A methionine sits in a loop of the target, a thioredoxin-dependent peroxiredoxin from Actinomycetospora, on a surface studded with arginines. The binder is a helical miniprotein of 90 residues. Every structure and binding outcome described here is a computational prediction rather than a measurement.

Target sequence: MTPVAEVGQPAPDFTLEGTDGPFTLSEHRGERVVLLFYTMDRGSVCARQFRSYAANRHALDELGATLVGINGQGLESHRRFRRRDGVPIPLLSDPGLTVASAYGAAVPVVGTRRSVVVVDEEGVLRHRHVHTLGLGFATVADLRRVLADLGAAPRRLRWDP

Starting binder: SGIRAELERLWDELRTRPPAEAAAIAARVLAVLEEMIDDPDDPERLDFLRDNRDRFRRHAEAPQTPEVREVMLEIVQSAIELVEEEEAAQ

Computed backbone of the complex, before any changes:
Amino acid sequence: MTPVAEVGQPAPDFTLEGTDGPFTLSEHRGERVVLLFYTMDRGSVCARQFRSYAANRHALDELGATLVGINGQGLESHRRFRRRDGVPIPLLSDPGLTVASAYGAAVPVVGTRRSVVVVDEEGVLRHRHVHTLGLGFATVADLRRVLADLGAAPRRLRWDP
Amino acid sequence: SGIRAELERLWDELRTRPPAEAAAIAARVLAVLEEMIDDPDDPERLDFLRDNRDRFRRHAEAPQTPEVREVMLEIVQSAIELVEEEEAAQ
Repeated sequence: MTPVAEVGQPAPDFTLEGTDGPFTLSEHRGERVVLLFYTMDRGSVCARQFRSYAANRHALDELGATLVGINGQGLESHRRFRRRDGVPIPLLSDPGLTVASAYGAAVPVVGTRRSVVVVDEEGVLRHRHVHTLGLGFATVADLRRVLADLGAAPRRLRWDP
Repeated sequence: SGIRAELERLWDELRTRPPAEAAAIAARVLAVLEEMIDDPDDPERLDFLRDNRDRFRRHAEAPQTPEVREVMLEIVQSAIELVEEEEAAQ
């Protein structure tokens, strides 16, 4: 029973293989990192999400954050998804769902839940949203709002009196 | 096509029928996915369909929460879109 990471705490480190090579979260200090957990390659919602990012490429680039997608499928599946749907960000392979579980983005044994996680420049978890039934996906505008709001939210839990 | 129409019916049944019927509907979805896999001209298509079949089976065997059912619906819709793309290319 691994505890799920909490907002305001250090984000759990990890290394995953990805379509642009290995990704190690701790190597990205000094950057804002957005982890986009998604359910499956070429899934209807997932394809619409990433095609939307490609269609808004200028706004995506203006976020000033490093974005990666994560699910449990392998790199060959990820590469096909990127090629066929024009996915504009690297996709990371989490076949054991270990990273998804650490961030509360897994249905155990079954798969990854659609989620947005933001890690700040110091490696602190600042935002975690797990999409529930009936929610769509985070648009570039949604991500911009989340990133803009980091200065207003506590780095840990809510308030630390 | 007949496969697309059957997948559309199954999508609607999975969305609207009680959870008690989910296993029977899932078995029919898996049968359609297996039929699609039995016609393998394209390795990338085959890998996609096998992944979808395996993911669908795992979700169908899990407790039928709204989150699990949403993924099952997404998988069926993705198969429908594959068939639609193939029909448009003919």

The binder meets the loop carrying the target's Met40 with its third and fourth helices. Each variant is compared with the parent sequence, meaning the best design so far.

Under the swap of phenylalanine 48 to lysine, predicted affinity moves downward. In the parent, this ring on the binder's third helix lies against the target's Arg42. Lysine gives up the flat surface and brings a like charge toward the arginine, which may explain why the variant has no reliable docking arrangement.

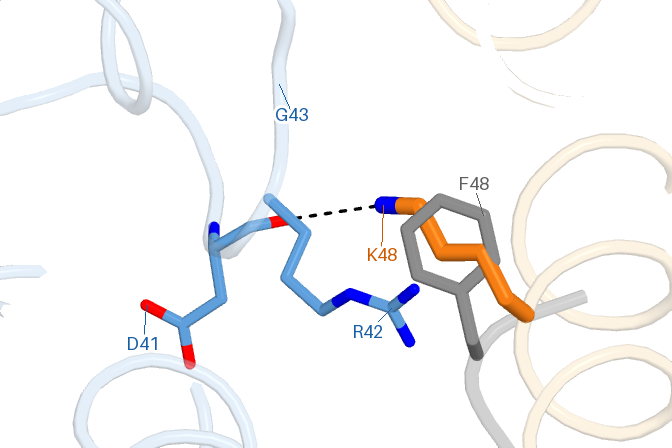
Phenylalanine 48 to lysine beside the target's Asp41, Arg42 and Gly43, with the old side chain gray, the new one orange and target residues blue. Only one of the repeated predictions is pictured each time, with dashes for its possible hydrogen bonds; a bond that most other predictions lack is treated as absent in the text.

Think of glutamate 74 to aspartate as a predicted downgrade to binding. From the fourth helix, Glu74 hydrogen-bonds to the target's Thr39 and Val45 backbone, packs against Met40, Gly43 and Val45, and forms a salt bridge with Arg114. Aspartate keeps the charge but is one methylene shorter, probably too short for these partners, and the variant cannot be placed with confidence.

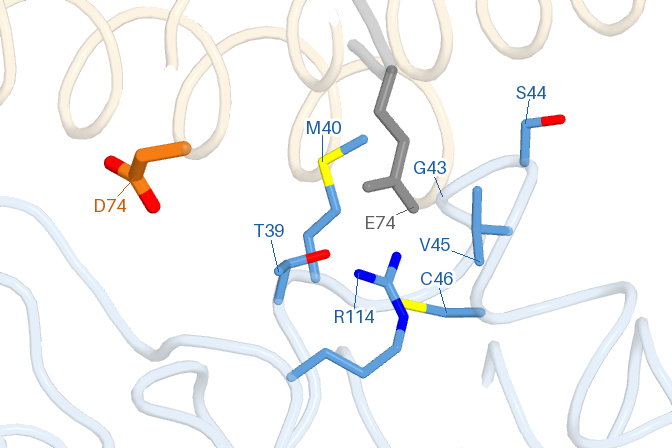
Glutamate 74 to aspartate, overlaid on the parent's pose, near the target's Thr39, Met40, Val45 and Arg114.

If proline 66 to valine and glutamate 85 to tyrosine are made together, binding is likely to be poorer. These fourth-helix residues only graze the target's Leu133 and Arg42, respectively. The variant's docking is uncertain, and such faint contacts neither explain the loss nor single out a swap.

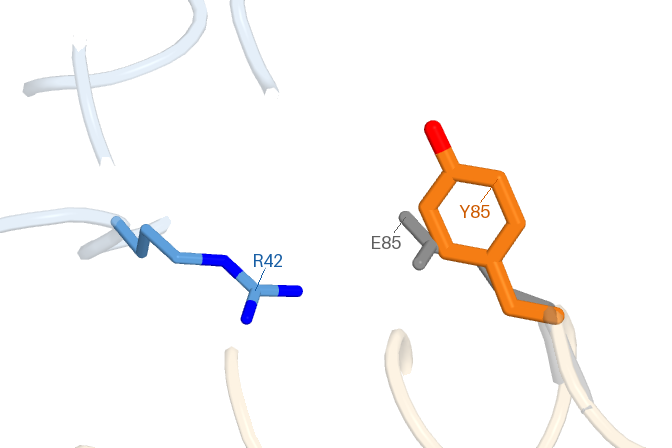
Glutamate 85 to tyrosine, overlaid on the parent's pose, near the target's Arg42.

After phenylalanine 48 to leucine, the binder is expected to lose affinity relative to the parent sequence. Leucine is hydrophobic and uncharged, yet no dependable pose emerges. In this parent, the aromatic face against the target's Arg42 seems to matter.

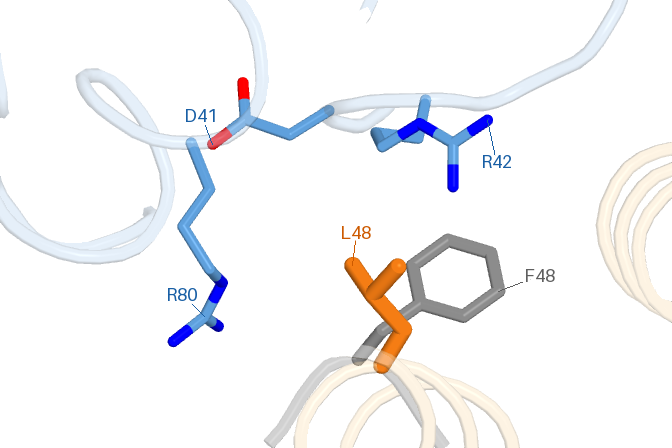
Phenylalanine 48 to leucine near the target's Asp41, Arg42 and Arg80.

If alanine 62 is changed to phenylalanine, the binder is predicted to bind worse. Ala62, in the loop between the third and fourth helices, just brushes the target's Val110. A large ring may not fit there, though the variant's pose is too uncertain to show this.

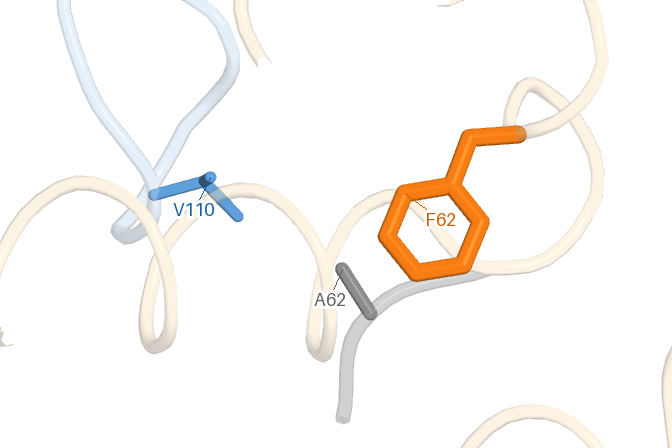
Alanine 62 to phenylalanine, overlaid on the parent's pose, beside the target's Val110.

Histidine 59 to tyrosine with glutamine 77 to alanine, set against the parent sequence: the predicted advantage goes to the variant. On the third helix, His59 packs against the target's Val110, whereas Tyr59 covers both Val109 and Val110 and hydrogen-bonds to the Val110 backbone. On the fourth, Ala77 relinquishes most of the glutamine's contact with the target's Ser44.

Elsewhere, the binder's Phe48 gains the target's Met40 and its Ala62 gains Val109, while hydrogen bonds to the target's Thr39 are lost. A larger ring plausibly suits the valines, but neither swap is tested alone. Both are carried forward.

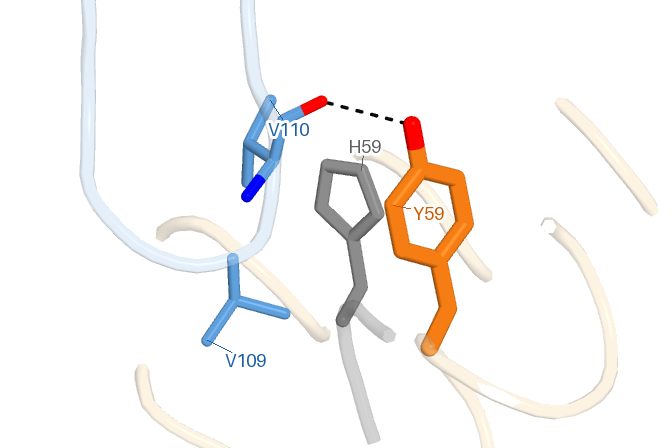
Histidine 59 to tyrosine beside the target's Val109 and Val110.

Under arginine 45 to aspartate, asparagine 52 to alanine and glutamate 81 to aspartate, computed affinity moves upward. On the third helix, Arg45 has no lasting partner, but Asp45 forms a salt bridge with the target's Arg42. Ala52 gives up a hydrogen bond to the target's Gln73. On the fourth helix, Asp81 keeps the hydrogen bond to the target's Ser44 but loses a salt bridge to its Arg48.

The pose shifts, and the binder's Asp42 pairs with the target's Arg84. Reversing a positive charge near so many arginines is a reasonable explanation for the gain, although the swaps cannot be separated. All three enter the parent sequence.

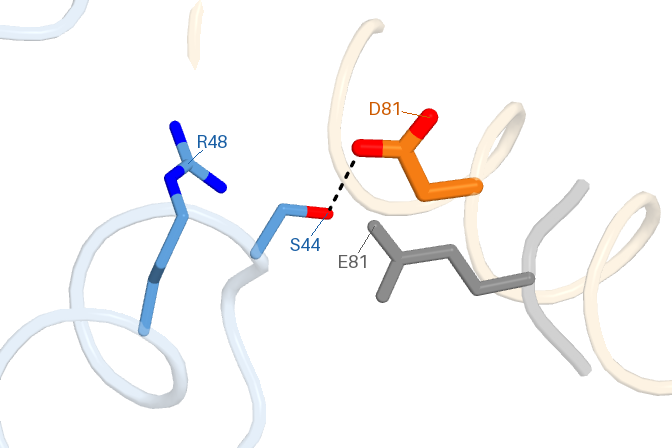
Glutamate 81 to aspartate near the target's Ser44 and Arg48.

Think of phenylalanine 48 to leucine, made in this new parent, as a roughly neutral edit for predicted binding. Phe48 now rests on the target's Met40, and leucine packs against both Met40 and Arg42. The same swap was unfavorable earlier, so the changed surroundings apparently make the ring less necessary. The parent retains phenylalanine.

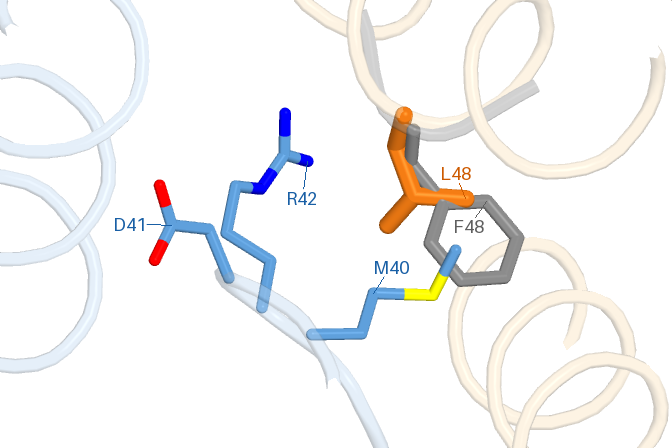
Phenylalanine 48 to leucine beside the target's Met40, Asp41 and Arg42.

If alanine 62 to leucine, glutamate 70 to aspartate and aspartate 81 to leucine are combined, binding is likely to be far poorer. Leu62 touches the target's Val109, as alanine does. On the fourth helix, Asp70 keeps the salt bridge to the target's Arg113 but loses the packing on Thr132 and Leu133 and the hydrogen bond to the Leu133 backbone. Leu81 cannot hydrogen-bond to the target's Ser44. Any of these swaps could contribute.

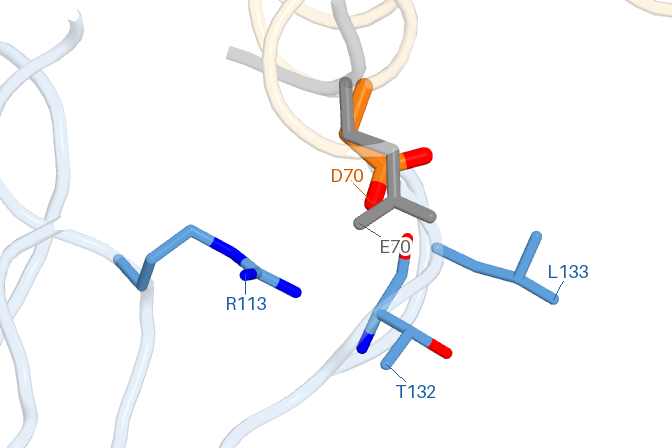
Glutamate 70 to aspartate near the target's Arg113, Thr132 and Leu133.

After alanine 62 to lysine, the binder is predicted to show a large loss in affinity. Lysine still packs on the target's Val109, but farther away the binder's Asp42 and Glu44 lose their contacts with the target's arginines. Together with the phenylalanine and leucine variants, this suggests that bulk at position 62 disturbs how the binder sits.

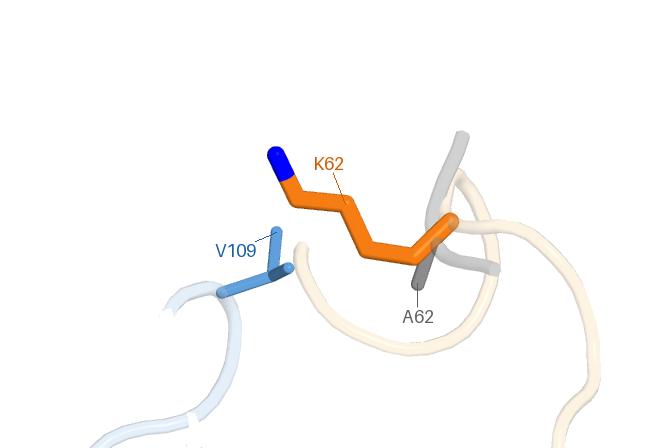
Alanine 62 to lysine beside the target's Val109, with the parent overlaid on the variant's pose.

If proline 63 is changed to valine, the binder is expected to bind better. In the same binder loop, Pro63 packs against the target's Pro108, while valine makes no persistent contact, so local contacts do not explain the gain. Removing proline's backbone constraint may let the neighboring helix settle differently. The binder's Phe48 regains the target's Arg42 and its Arg55 regains Met40, although some backbone hydrogen bonds disappear. Val63 is carried forward.

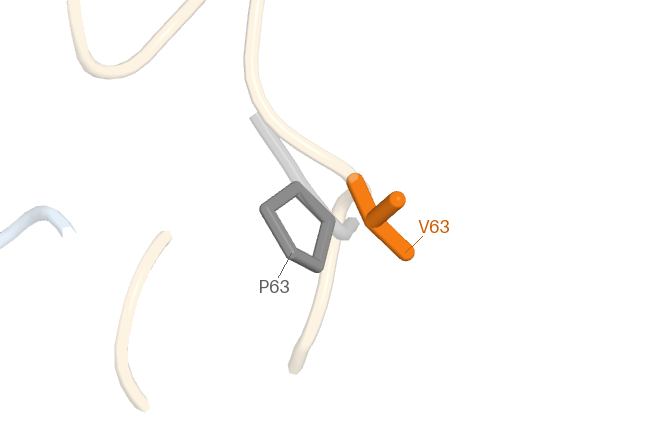
Proline 63 to valine, with the parent overlaid on the variant's pose and no target residue close enough to draw.

Glutamate 44 to aspartate, aspartate 51 to arginine and alanine 77 to glutamine, set against the parent sequence: the predicted advantage goes to the parent. On the third helix, shortening Glu44 trades a salt bridge to the target's Arg83 for a backbone hydrogen bond with its Arg42. The binder's new Arg51 loses the hydrogen bond to the target's Gln73 and adds positive charge near a basic surface. Gln77 restores packing on the target's Ser44, evidently without offsetting the rest.

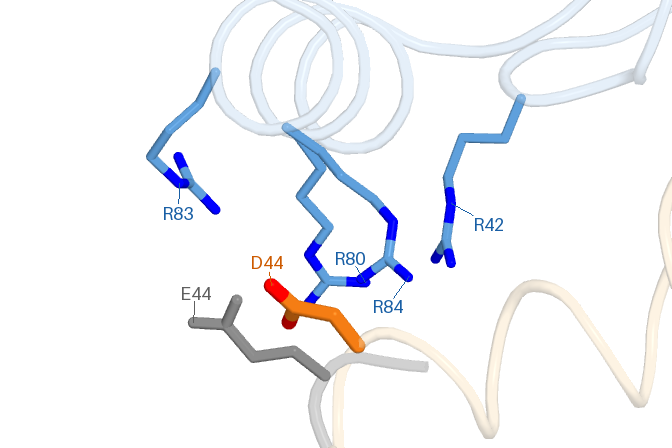
Glutamate 44 to aspartate near the target's Arg42, Arg80, Arg83 and Arg84.

Under glutamate 44 to aspartate, tyrosine 59 to isoleucine and glutamate 70 to isoleucine, modelled affinity moves downward. Asp44 again misses the target's Arg83, and Ile59 packs on Val110 instead of Val109. Ile70 loses the salt bridge to the target's Arg113, the packing on Leu133 and the hydrogen bond to the Gly134 backbone. The lost polar contacts are plausible causes, but none is isolated.

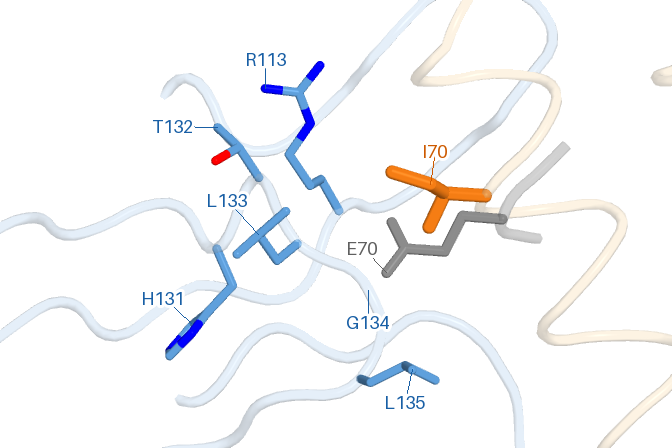
Glutamate 70 to isoleucine near the target's Arg113, Leu133 and Gly134.

Think of glutamate 44 to aspartate with phenylalanine 48 to aspartate as a large predicted downgrade. Asp44 only skims the target's Arg84. Asp48 forms salt bridges with the target's Arg42 and Arg80 but leaves Met40, and the binder's Arg58, Tyr59 and Ala62 all part from the target's Val109. New charge pairs apparently cannot compensate for the lost packing and the lost bridge to Arg83.

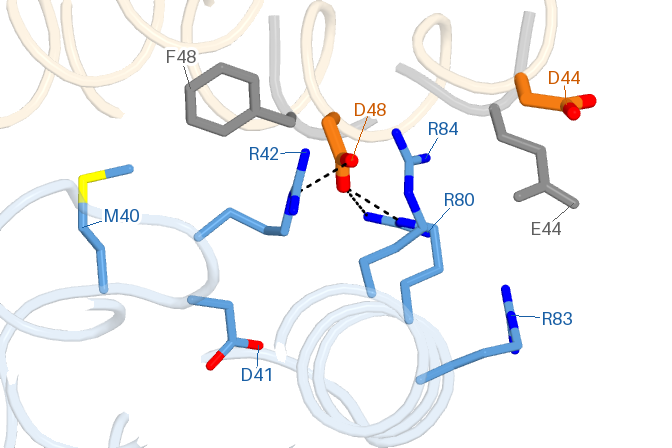
Phenylalanine 48 to aspartate and glutamate 44 to aspartate near the target's Met40, Arg42, Arg80, Arg83 and Arg84.

If aspartate 45 to asparagine, glutamate 70 to leucine and glutamate 85 to leucine are made, binding is likely to be much poorer. Asn45 reduces the salt bridges with the target's Arg42 and Arg84 to hydrogen bonds. Leu70 keeps the target's Leu133 but loses Arg113 and Gly134. Leu85 escapes a like charge, the target's Asp85, but forfeits salt bridges to its Arg51 and Arg84. Every swap removes a negative charge facing arginine, which probably accounts for their combined cost.

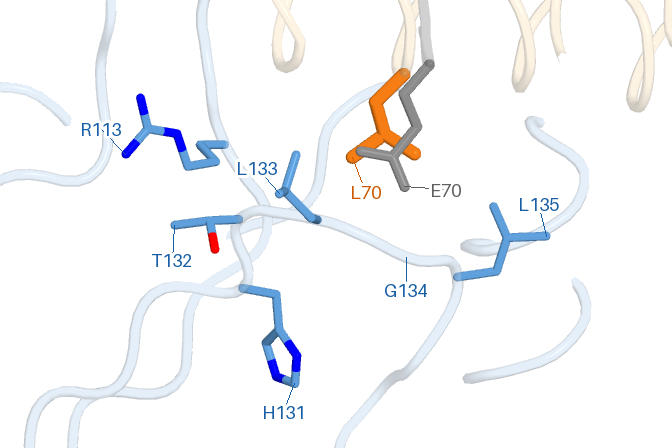
Glutamate 70 to leucine near the target's Arg113, Leu133 and Gly134.

The best design overall is the variant that introduces Val63, which also carries Asp45, Ala52, Tyr59, Ala77 and Asp81. Its interface is modelled with confidence, and it is predicted to bind far better than the starting binder.

Final binder: SGIRAELERLWDELRTRPPAEAAAIAARVLAVLEEMIDDPDDPEDLDFLRDARDRFRRYAEAVQTPEVREVMLEIVASAIDLVEEEEAAQ

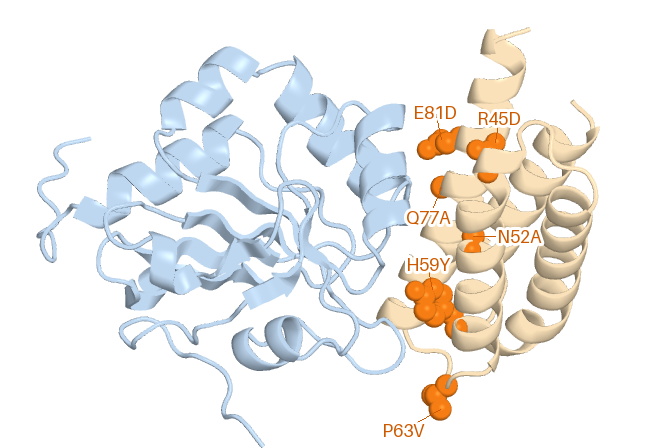
The final complex, with the target pale blue, the binder pale orange and side chains that differ from the start shown as orange spheres.

Against this target, the predictions favor acidic side chains surrounding hydrophobic contacts. The binder's Asp42, Glu44, Asp45, Asp47 and Glu85 answer the target's Arg42, Arg51, Arg80, Arg83 and Arg84, while its Glu67, Glu70 and Glu74 meet Arg113 and Arg114. Length appears to matter as well as charge. Glutamate is preferred to aspartate at binder position 74 and, on the evidence of combined swaps only, at 44 and 70.

The target's Met40 is covered by the binder's Phe48, Arg55 and Ile75, with leucine tolerated at 48 in one later parent. The target's Val109 is best met by tyrosine at 59 and a small alanine at 62, with valine favored over proline at 63. Aspartates at binder positions 51 and 81 supply hydrogen bonds to the target's Gln73 and Ser44. The predictions argue against a charge at 48, bulk at 62 and removing the acids that face the target's arginines.